The target was a DUF5073 domain-containing protein from Mycobacteriales.

Target sequence: MTNYDPERASRAIGAALAGPGGVGQVITVFCGVPGVILTPARRGLFRSAPQRVQIGDWRYELTADGRLSAGHIVNGIVLAEEVLAAGIVGPHIARALGQLVGQYGPTIIPNIDAAVEVLEAAPRY

Starting minibinder sequence: SREELEEALRNNIFALRFLERKLSEVERKYARAGGGGEAEDLKEKIATLEIAIAYAQRMIREIRARL

Computed backbone of the complex, before any changes:
């Protein structure tokens, strides 16, 4: 029986964020998981906006200083937003992935595992 | 800025490399699977990796167009 392992996910995400792949790699590997929603950035003539990923009730986007902002989303409305300290990002995303497993059932666990395995294989500094 | 675009480009190329390597690994496992639950799990992993690869490829194209 396959179970979601949030500690494994948290460690892989945290390590990848600290490594050369950074936030971009983390967002990219999870974009194929059912229930993960890519929100295209609004494009202005004078700036590029960062890509966003929504996992369950949480939307993540890169801040200008390279950290990750987490927004709590209810019915399309951001109720709260917080820039996450580096040590909290892995556990935070792992909990959001756990919410997805609860919402979609265990059939999405192989999809999450594929993304985690890619992050585990990424080189470290 | 240009530095931000170059960093984003490197990050997406980096991710693409590992996604492609993982896809090849999973495809080989799928070719050897006899069917049933294991084969269906591997098929789901392949689908996820293909979507993520397509996304990384699109990001690379878009970033290069802006450099």
């Amino acid at each position: 029986m396959t179970n979601y392992d949030p500690e494994r996910a948290s460690r892989a995400i945290g390590a990848a964020l600290a490594g050369p792949g950074g936030v971009g790699q983390v967002i990219t590997v999870f974009c194929g998981v059912p229930g993960v929603i890519l929100t295209p950035a609004r494009r202005g003539l004078f700036r590029s906006a960062p890509q966003r990923v929504q996992i369950g009730d949480w939307r993540y986007e890169l801040t200008a200083d390279g950290r990750l902002s987490a927004g709590h989303i209810v019915n399309g409305i951001v109720l709260a937003e917080e820039v996450l300290a580096a040590g909290i990002v892995g556990p935070h995303i792992a909990r959001a992935l756990g919410q997805l497993v609860g919402q979609y059932g265990p059939t999405i666990i192989p999809n999450i595992d594929a993304a985690v395995e890619v992050l585990e294989a990424a080189p470290r500094y | 800025s240009r530095e931000e675009l170059e960093e984003a480009l490197r990050n997406n190329i980096f991710a693409l490399r590992f996604l492609e390597r993982k896809l090849s690994e999973v495809e080989r496992k799928y070719a050897r699977a006899g069917g049933g639950g294991e084969a269906e799990d591997l098929k789901e992993k392949i689908a996820t990796l293909e979507i993520a690869i397509a996304y990384a490829q699109r990001m690379i194209r878009e970033i290069r167009a802006r450099l």

All structures were computed rather than measured, as was each judgement of whether a mutation strengthened, weakened or preserved binding.

Mutation of binder Phe14 to Met was predicted to be deleterious. In the starting design, this helix 1 ring lay against target Pro20, Gly21, Gln25 and Pro123. The mutant could not be placed reliably on the target, so a flexible chain may have been a poor substitute for a flat ring beside the prolines.

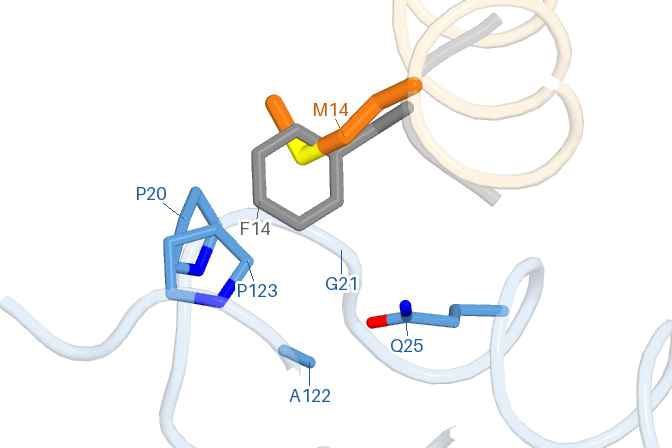
Phe14 to Met, with the old side chain in gray, the new one in orange and target residues, including Pro20, Gln25 and Pro123, in blue. Here and below, any dashes link polar atoms that lie close in one sampled model; a bond that most other predictions lack is treated as absent in the text.

Changing binder Tyr55 to Gln, in helix 2, made the modelled interface deteriorate. The tyrosine had contacted target Thr28, Cys31 and Leu38 and hydrogen-bonded to Gln51. No dependable binding mode emerged for the mutant, perhaps because glutamine covered less of this patch.

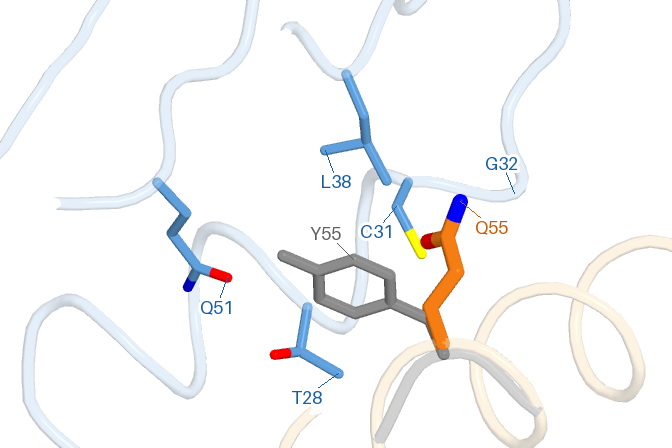
Tyr55 to Gln, overlaid on the earlier pose, with target Thr28, Cys31, Leu38 and Gln51.

The binder mutant combining Asn11 to Leu with Glu62 to Asp was predicted to be deleterious. Asn11 had only grazed target Pro20 and Gly21, and Glu62 had no consistent partner. These sparse contacts did not explain why the mutant's placement became uncertain.

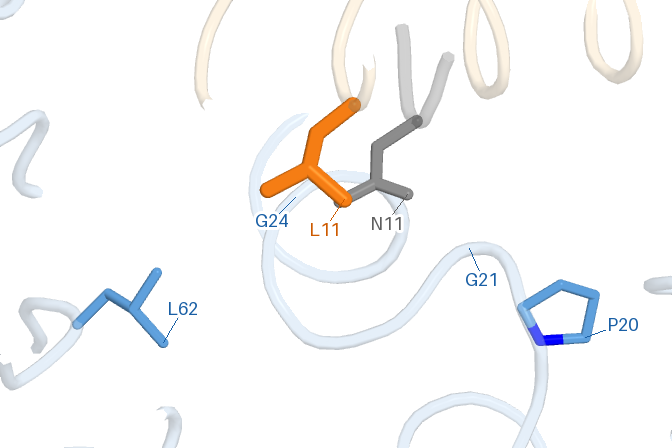
Asn11 to Leu, with target Pro20, Gly21 and Gly24.

With binder Thr48 to His and Tyr55 to Val, the modelled interface deteriorated. Thr48, in helix 2, had rested against target Gly32 and hydrogen-bonded to Asn111. The mutant had no reliable pose, which could reflect crowding by histidine, the short reach of valine, or both.

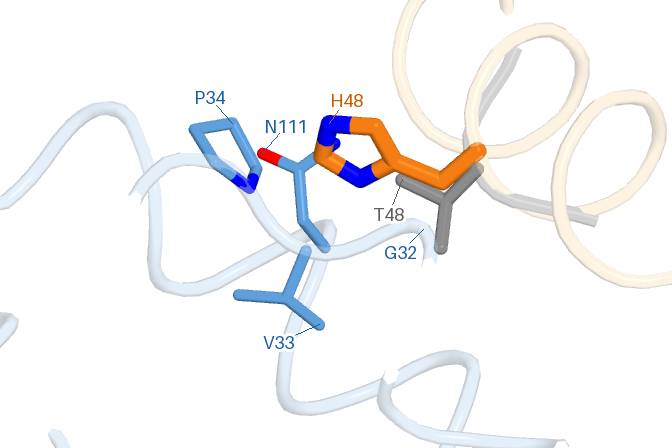
Thr48 to His, overlaid on the earlier pose, with target Gly32 and Asn111.

Pairing binder Glu44 to Lys with Leu49 to Thr was predicted to be deleterious. The backbone of Glu44 had hydrogen-bonded to target Asn111, while Leu49 covered target Ala114. The mutant's position was unresolved. Loss of nonpolar surface at position 49 was a plausible cause, but the two helix 2 mutations were not separated.

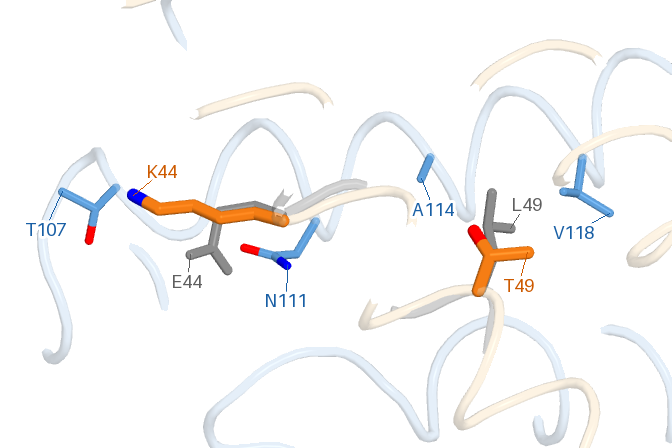
Glu44 to Lys and Leu49 to Thr, overlaid on the earlier pose, with target Asn111 and Ala114.

Binder Glu62 to Tyr together with Arg66 to Leu caused a large deterioration of the modelled interface. Both sites lay near the end of helix 2, where Arg66 approached the like-charged target Arg43. Removing that repulsion might have been expected to help, yet no credible complex emerged, and the contacts offered no explanation.

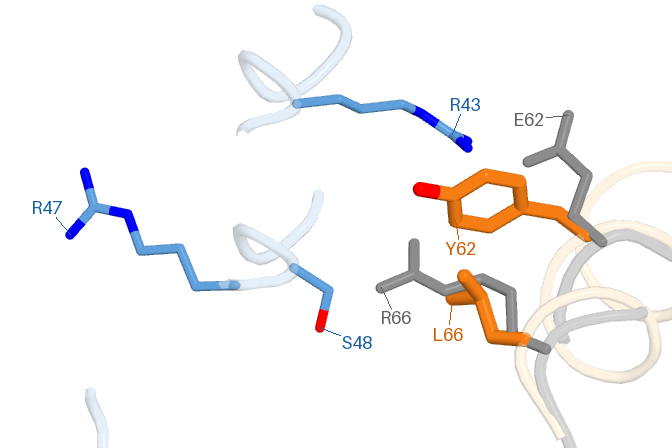
Glu62 to Tyr and Arg66 to Leu, overlaid on the earlier pose, with target Arg43, Arg47 and Ser48.

Binder Phe18 to Thr, in helix 1, was predicted to be neutral and was not kept. The ring had touched target Ala121, Ala122 and Pro123, whereas threonine touched Val118 and Ala122. The exchange suggested that this site did not require an aromatic residue.

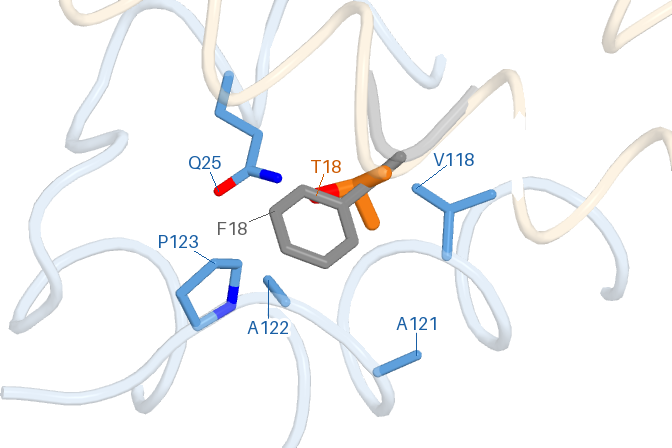
Phe18 to Thr, with target Val118, Ala121, Ala122 and Pro123.

Mutating binder Tyr55 to Arg worsened the modelled interface and left the pose in doubt. A charged, flexible side chain was probably ill suited to the nonpolar target Cys31 and Leu38, where the ring had rested. The starting sequence remained the working design.

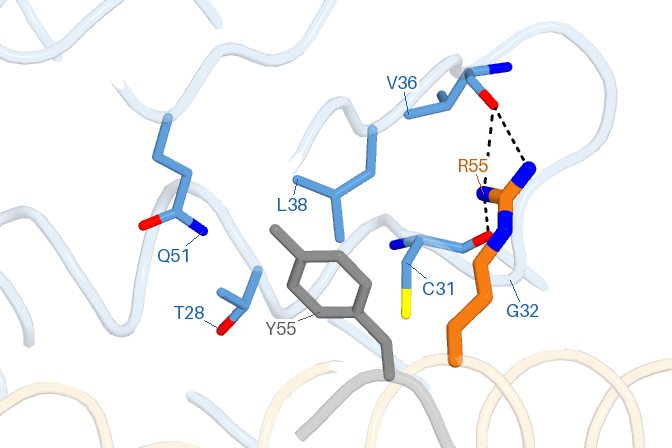
Tyr55 to Arg, with target Thr28, Cys31, Leu38 and Gln51.

The combination of binder Glu44 to Arg and Tyr55 to Gln was predicted to be strongly beneficial, and this mutant became the working design. Arg44 kept the backbone hydrogen bond to target Asn111 and added packing against Thr107 and Pro110. Gln55 still met target Cys31 and Leu38 but lacked the tyrosine's bond to Gln51. Elsewhere, binder Thr48 gained a hydrogen bond to the target Gly32 backbone, and binder Ala15 loosened from target Gln25. Because Tyr55 to Gln alone had been unfavorable, the gain appeared to depend on Arg44, whose long side chain can lie along a neighboring helix. Whether Gln55 helped in its presence was unknown.

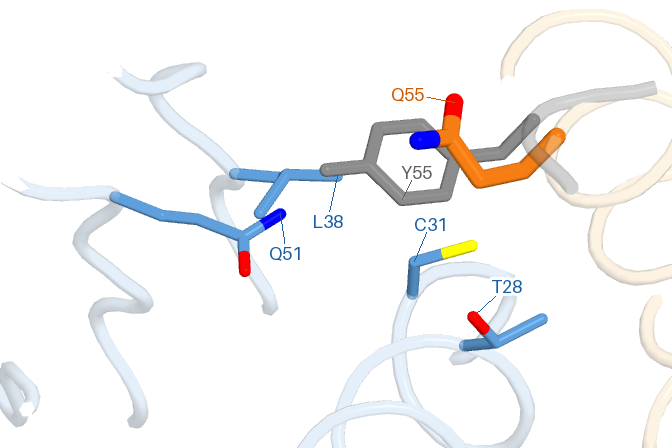
Tyr55 to Gln in the double mutant, with target Thr28, Cys31, Leu38 and Gln51.

With binder Ala15 to Leu, the modelled interface improved greatly, and the mutation was carried forward. Alanine had only brushed target Gln25, whereas leucine settled against both Gln25 and Thr28, probably filling space between helix 1 and this target helix. Binder Asn11 also gained packing against target Pro20 and Gly21, although binder Phe14 and Phe18 lost their respective contacts with target Pro123 and Ala121.

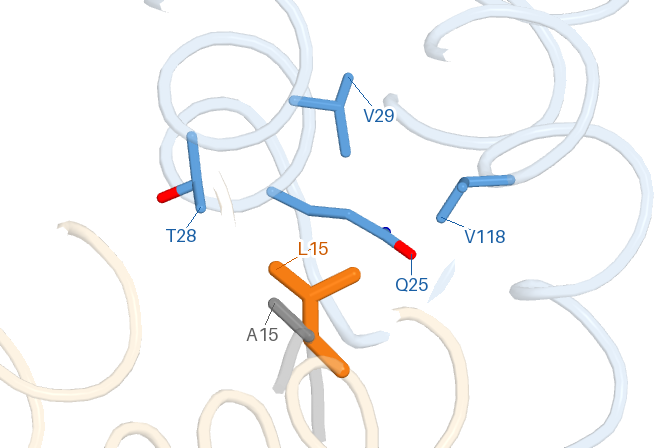
Ala15 to Leu, with target Gln25, Thr28, Val29 and Val118.

Binder Lys45 to Asn was predicted to be strongly deleterious. The lysine had extended from helix 2 across target Pro110 and Ala114 to form a salt bridge with Glu117. Short, uncharged asparagine could not form that bridge and presumably offered less packing, consistent with the mutant's lack of a settled pose.

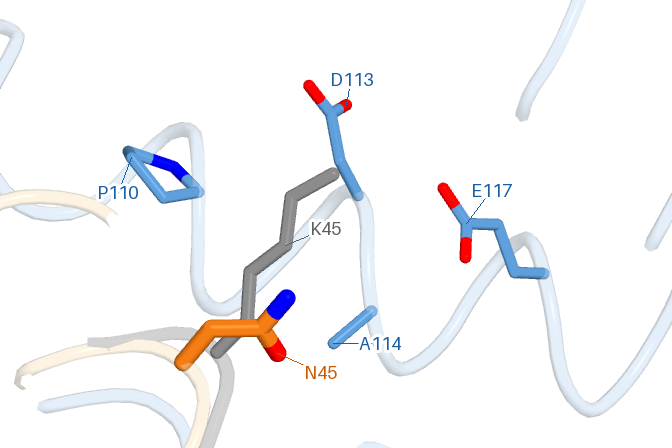
Lys45 to Asn, with target Pro110, Asp113, Ala114 and Glu117.

When binder Thr48 to His was made alone, the modelled interface deteriorated sharply. Threonine had linked the backbone of target Gly32 with Asn111 through hydrogen bonds while fitting against both. The mutant could not be positioned with confidence, suggesting that an imidazole ring was too bulky to take the place of the small hydroxyl group.

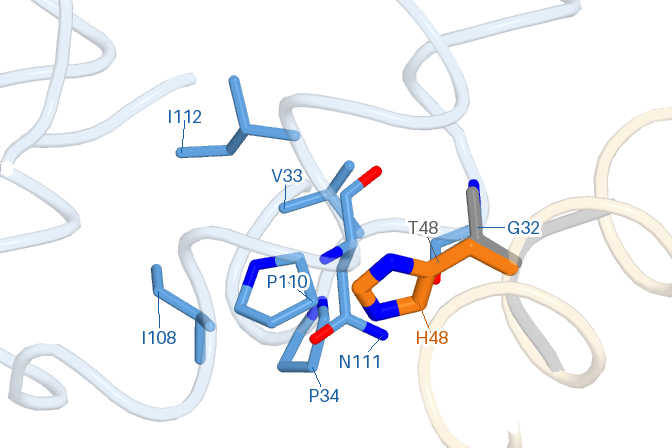
Thr48 to His, overlaid on the earlier pose, with target Gly32, Pro34 and Asn111.

The mutant carrying binder Asn11 to Met and Ile51 to Tyr was predicted to be deleterious. Asn11 had hydrogen-bonded to target Tyr125 and the Pro20 backbone, whereas methionine merely touched Pro20. Tyr51 contacted target Cys31 and Gly32 as isoleucine had, but nearby binder Thr48 lost its packing and hydrogen bond to Gly32. In helix 1, Phe18 left target Ala122 and Phe14 regained target Pro123. Either lost polar bonds at position 11 or added bulk at position 51 could have been responsible.

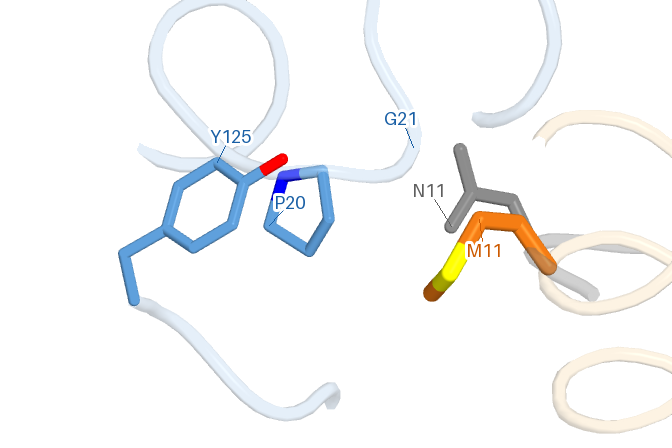
Asn11 to Met, with target Pro20, Gly21 and Tyr125.

Binder Ile51 to Val left the modelled interface about as favorable as before and was not adopted. Valine preserved the contacts with target Cys31 and Gly32, although binder Leu49 lost touch with target Ala114. A smaller branched side chain thus seemed sufficient here.

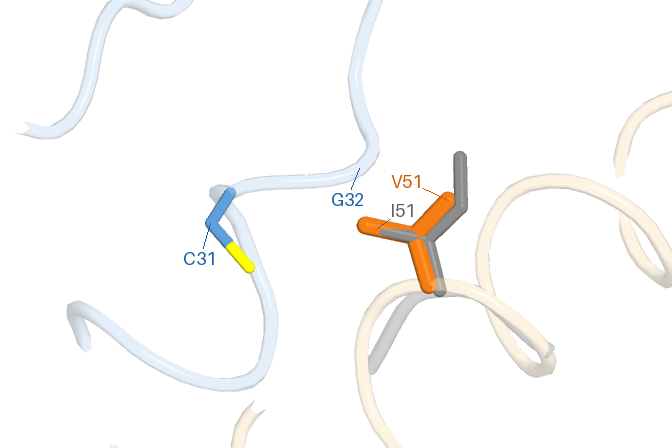
Ile51 to Val, with target Cys31 and Gly32.

Changing binder Phe18 to Tyr was predicted to be deleterious. The ring's contact shifted from target Ala122 to Ala121, and the added hydroxyl found no hydrogen-bonding partner on the target. A longer, more polar ring may have fitted this alanine patch poorly.

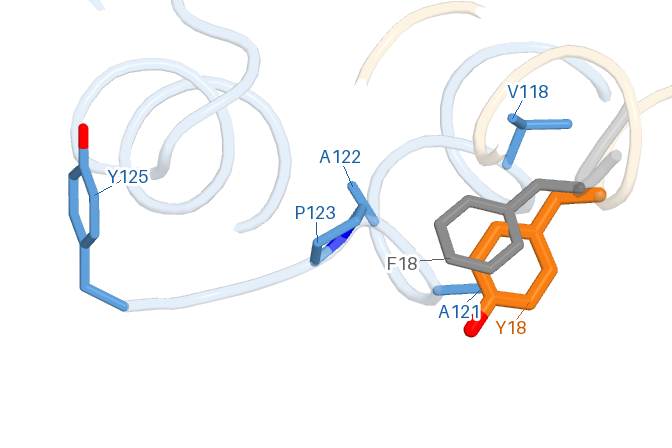
Phe18 to Tyr, with target Val118, Ala121 and Ala122.

Together, binder Phe14 to His and Arg66 to Ala were predicted to be neutral, and neither was retained. Phe14 had no persistent contact in this working design, while histidine reached target Tyr125. Ala66 removed the positive charge near target Arg43. The effects were either small or offsetting.

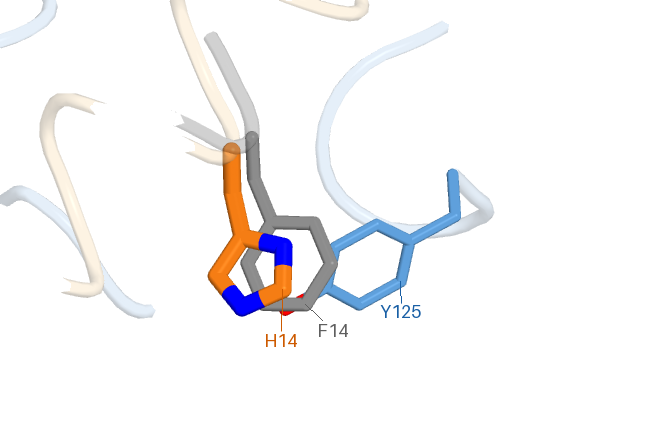
Phe14 to His, with target Tyr125.

Mutation of binder Phe18 to Leu improved the modelled interface and entered the working design. Phenylalanine had contacted only target Ala122 in this background, whereas leucine engaged both Ala121 and Ala122. A branched aliphatic side chain probably followed this nonpolar surface more closely than a rigid ring.

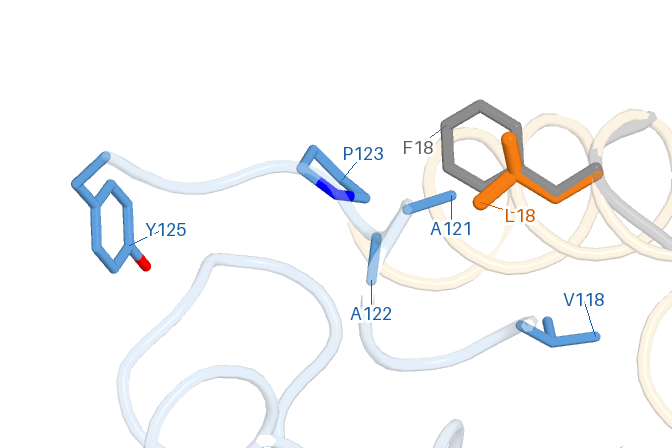
Phe18 to Leu, with target Val118, Ala121 and Ala122.

Binder Arg44 to Glu combined with Leu49 to Val was predicted to be strongly deleterious. Arg44 had lain along target Thr107 and Pro110 and hydrogen-bonded to the Thr107 backbone, and Leu49 had covered target Ala114. No trustworthy pose remained. This agreed with a role for the arginine, although shortening residue 49 may also have contributed.

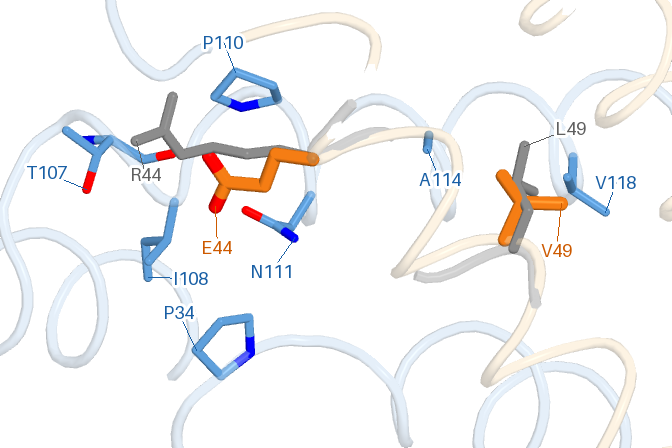
Arg44 to Glu and Leu49 to Val, overlaid on the earlier pose, with target Thr107, Pro110 and Ala114.

With binder Thr48 to Lys, the modelled interface deteriorated severely, and the binder's placement became unreliable. Like histidine, lysine was probably too large for the space between target Gly32 and Asn111 and unable to reproduce threonine's hydrogen bonds.

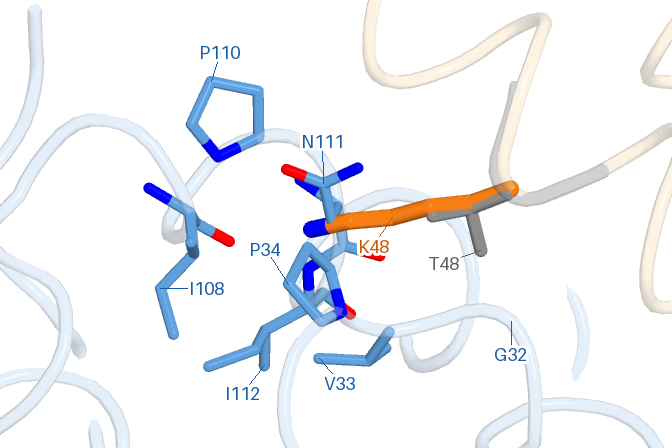
Thr48 to Lys, overlaid on the earlier pose, with target Gly32, Pro34 and Asn111.

The best design of the series carried Ala15 to Leu, Phe18 to Leu, Glu44 to Arg and Tyr55 to Gln. Its interface was modelled with confidence and was predicted to be far better than that of the starting design.

Final sequence: SREELEEALRNNIFLLRLLERKLSEVERKYARAGGGGEAEDLKRKIATLEIAIAQAQRMIREIRARL

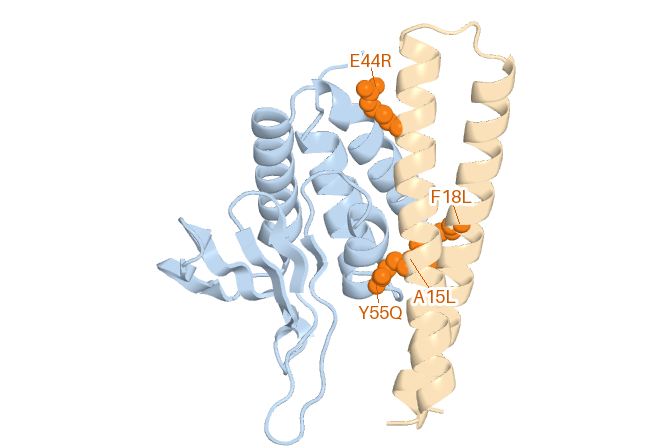
The whole final complex, with the target in pale blue, the binder in pale orange and side chains that differ from the start as orange spheres.

Overall, the predictions favored aliphatic packing from binder helix 1, with Leu15 on target Gln25 and Thr28, Leu18 on Ala121 and Ala122, and Leu19 on Val118. Polar binder residues flanked these leucines, with Asn11 bonded to the target Pro20 backbone and Lys22 paired with target Glu117, although Leu19 and Lys22 were never varied. On helix 2, the predictions favored long, basic side chains, with Arg44 along target Thr107 and Pro110 and Lys45 reaching Glu117. They also favored the small, hydrogen-bonding Thr48 between target Gly32 and Asn111. Binder position 51 accepted isoleucine or valine, while Gln55 served beside target Cys31 and Leu38 when accompanied by Arg44.

The predictions disfavored bulky residues at binder position 48, a short, neutral residue at 45 and tyrosine at 18, as well as methionine at 14 and arginine at 55 in the starting background. Shortening Leu49 and making Asn11 nonpolar also appeared unfavorable, but that evidence came only from double mutants.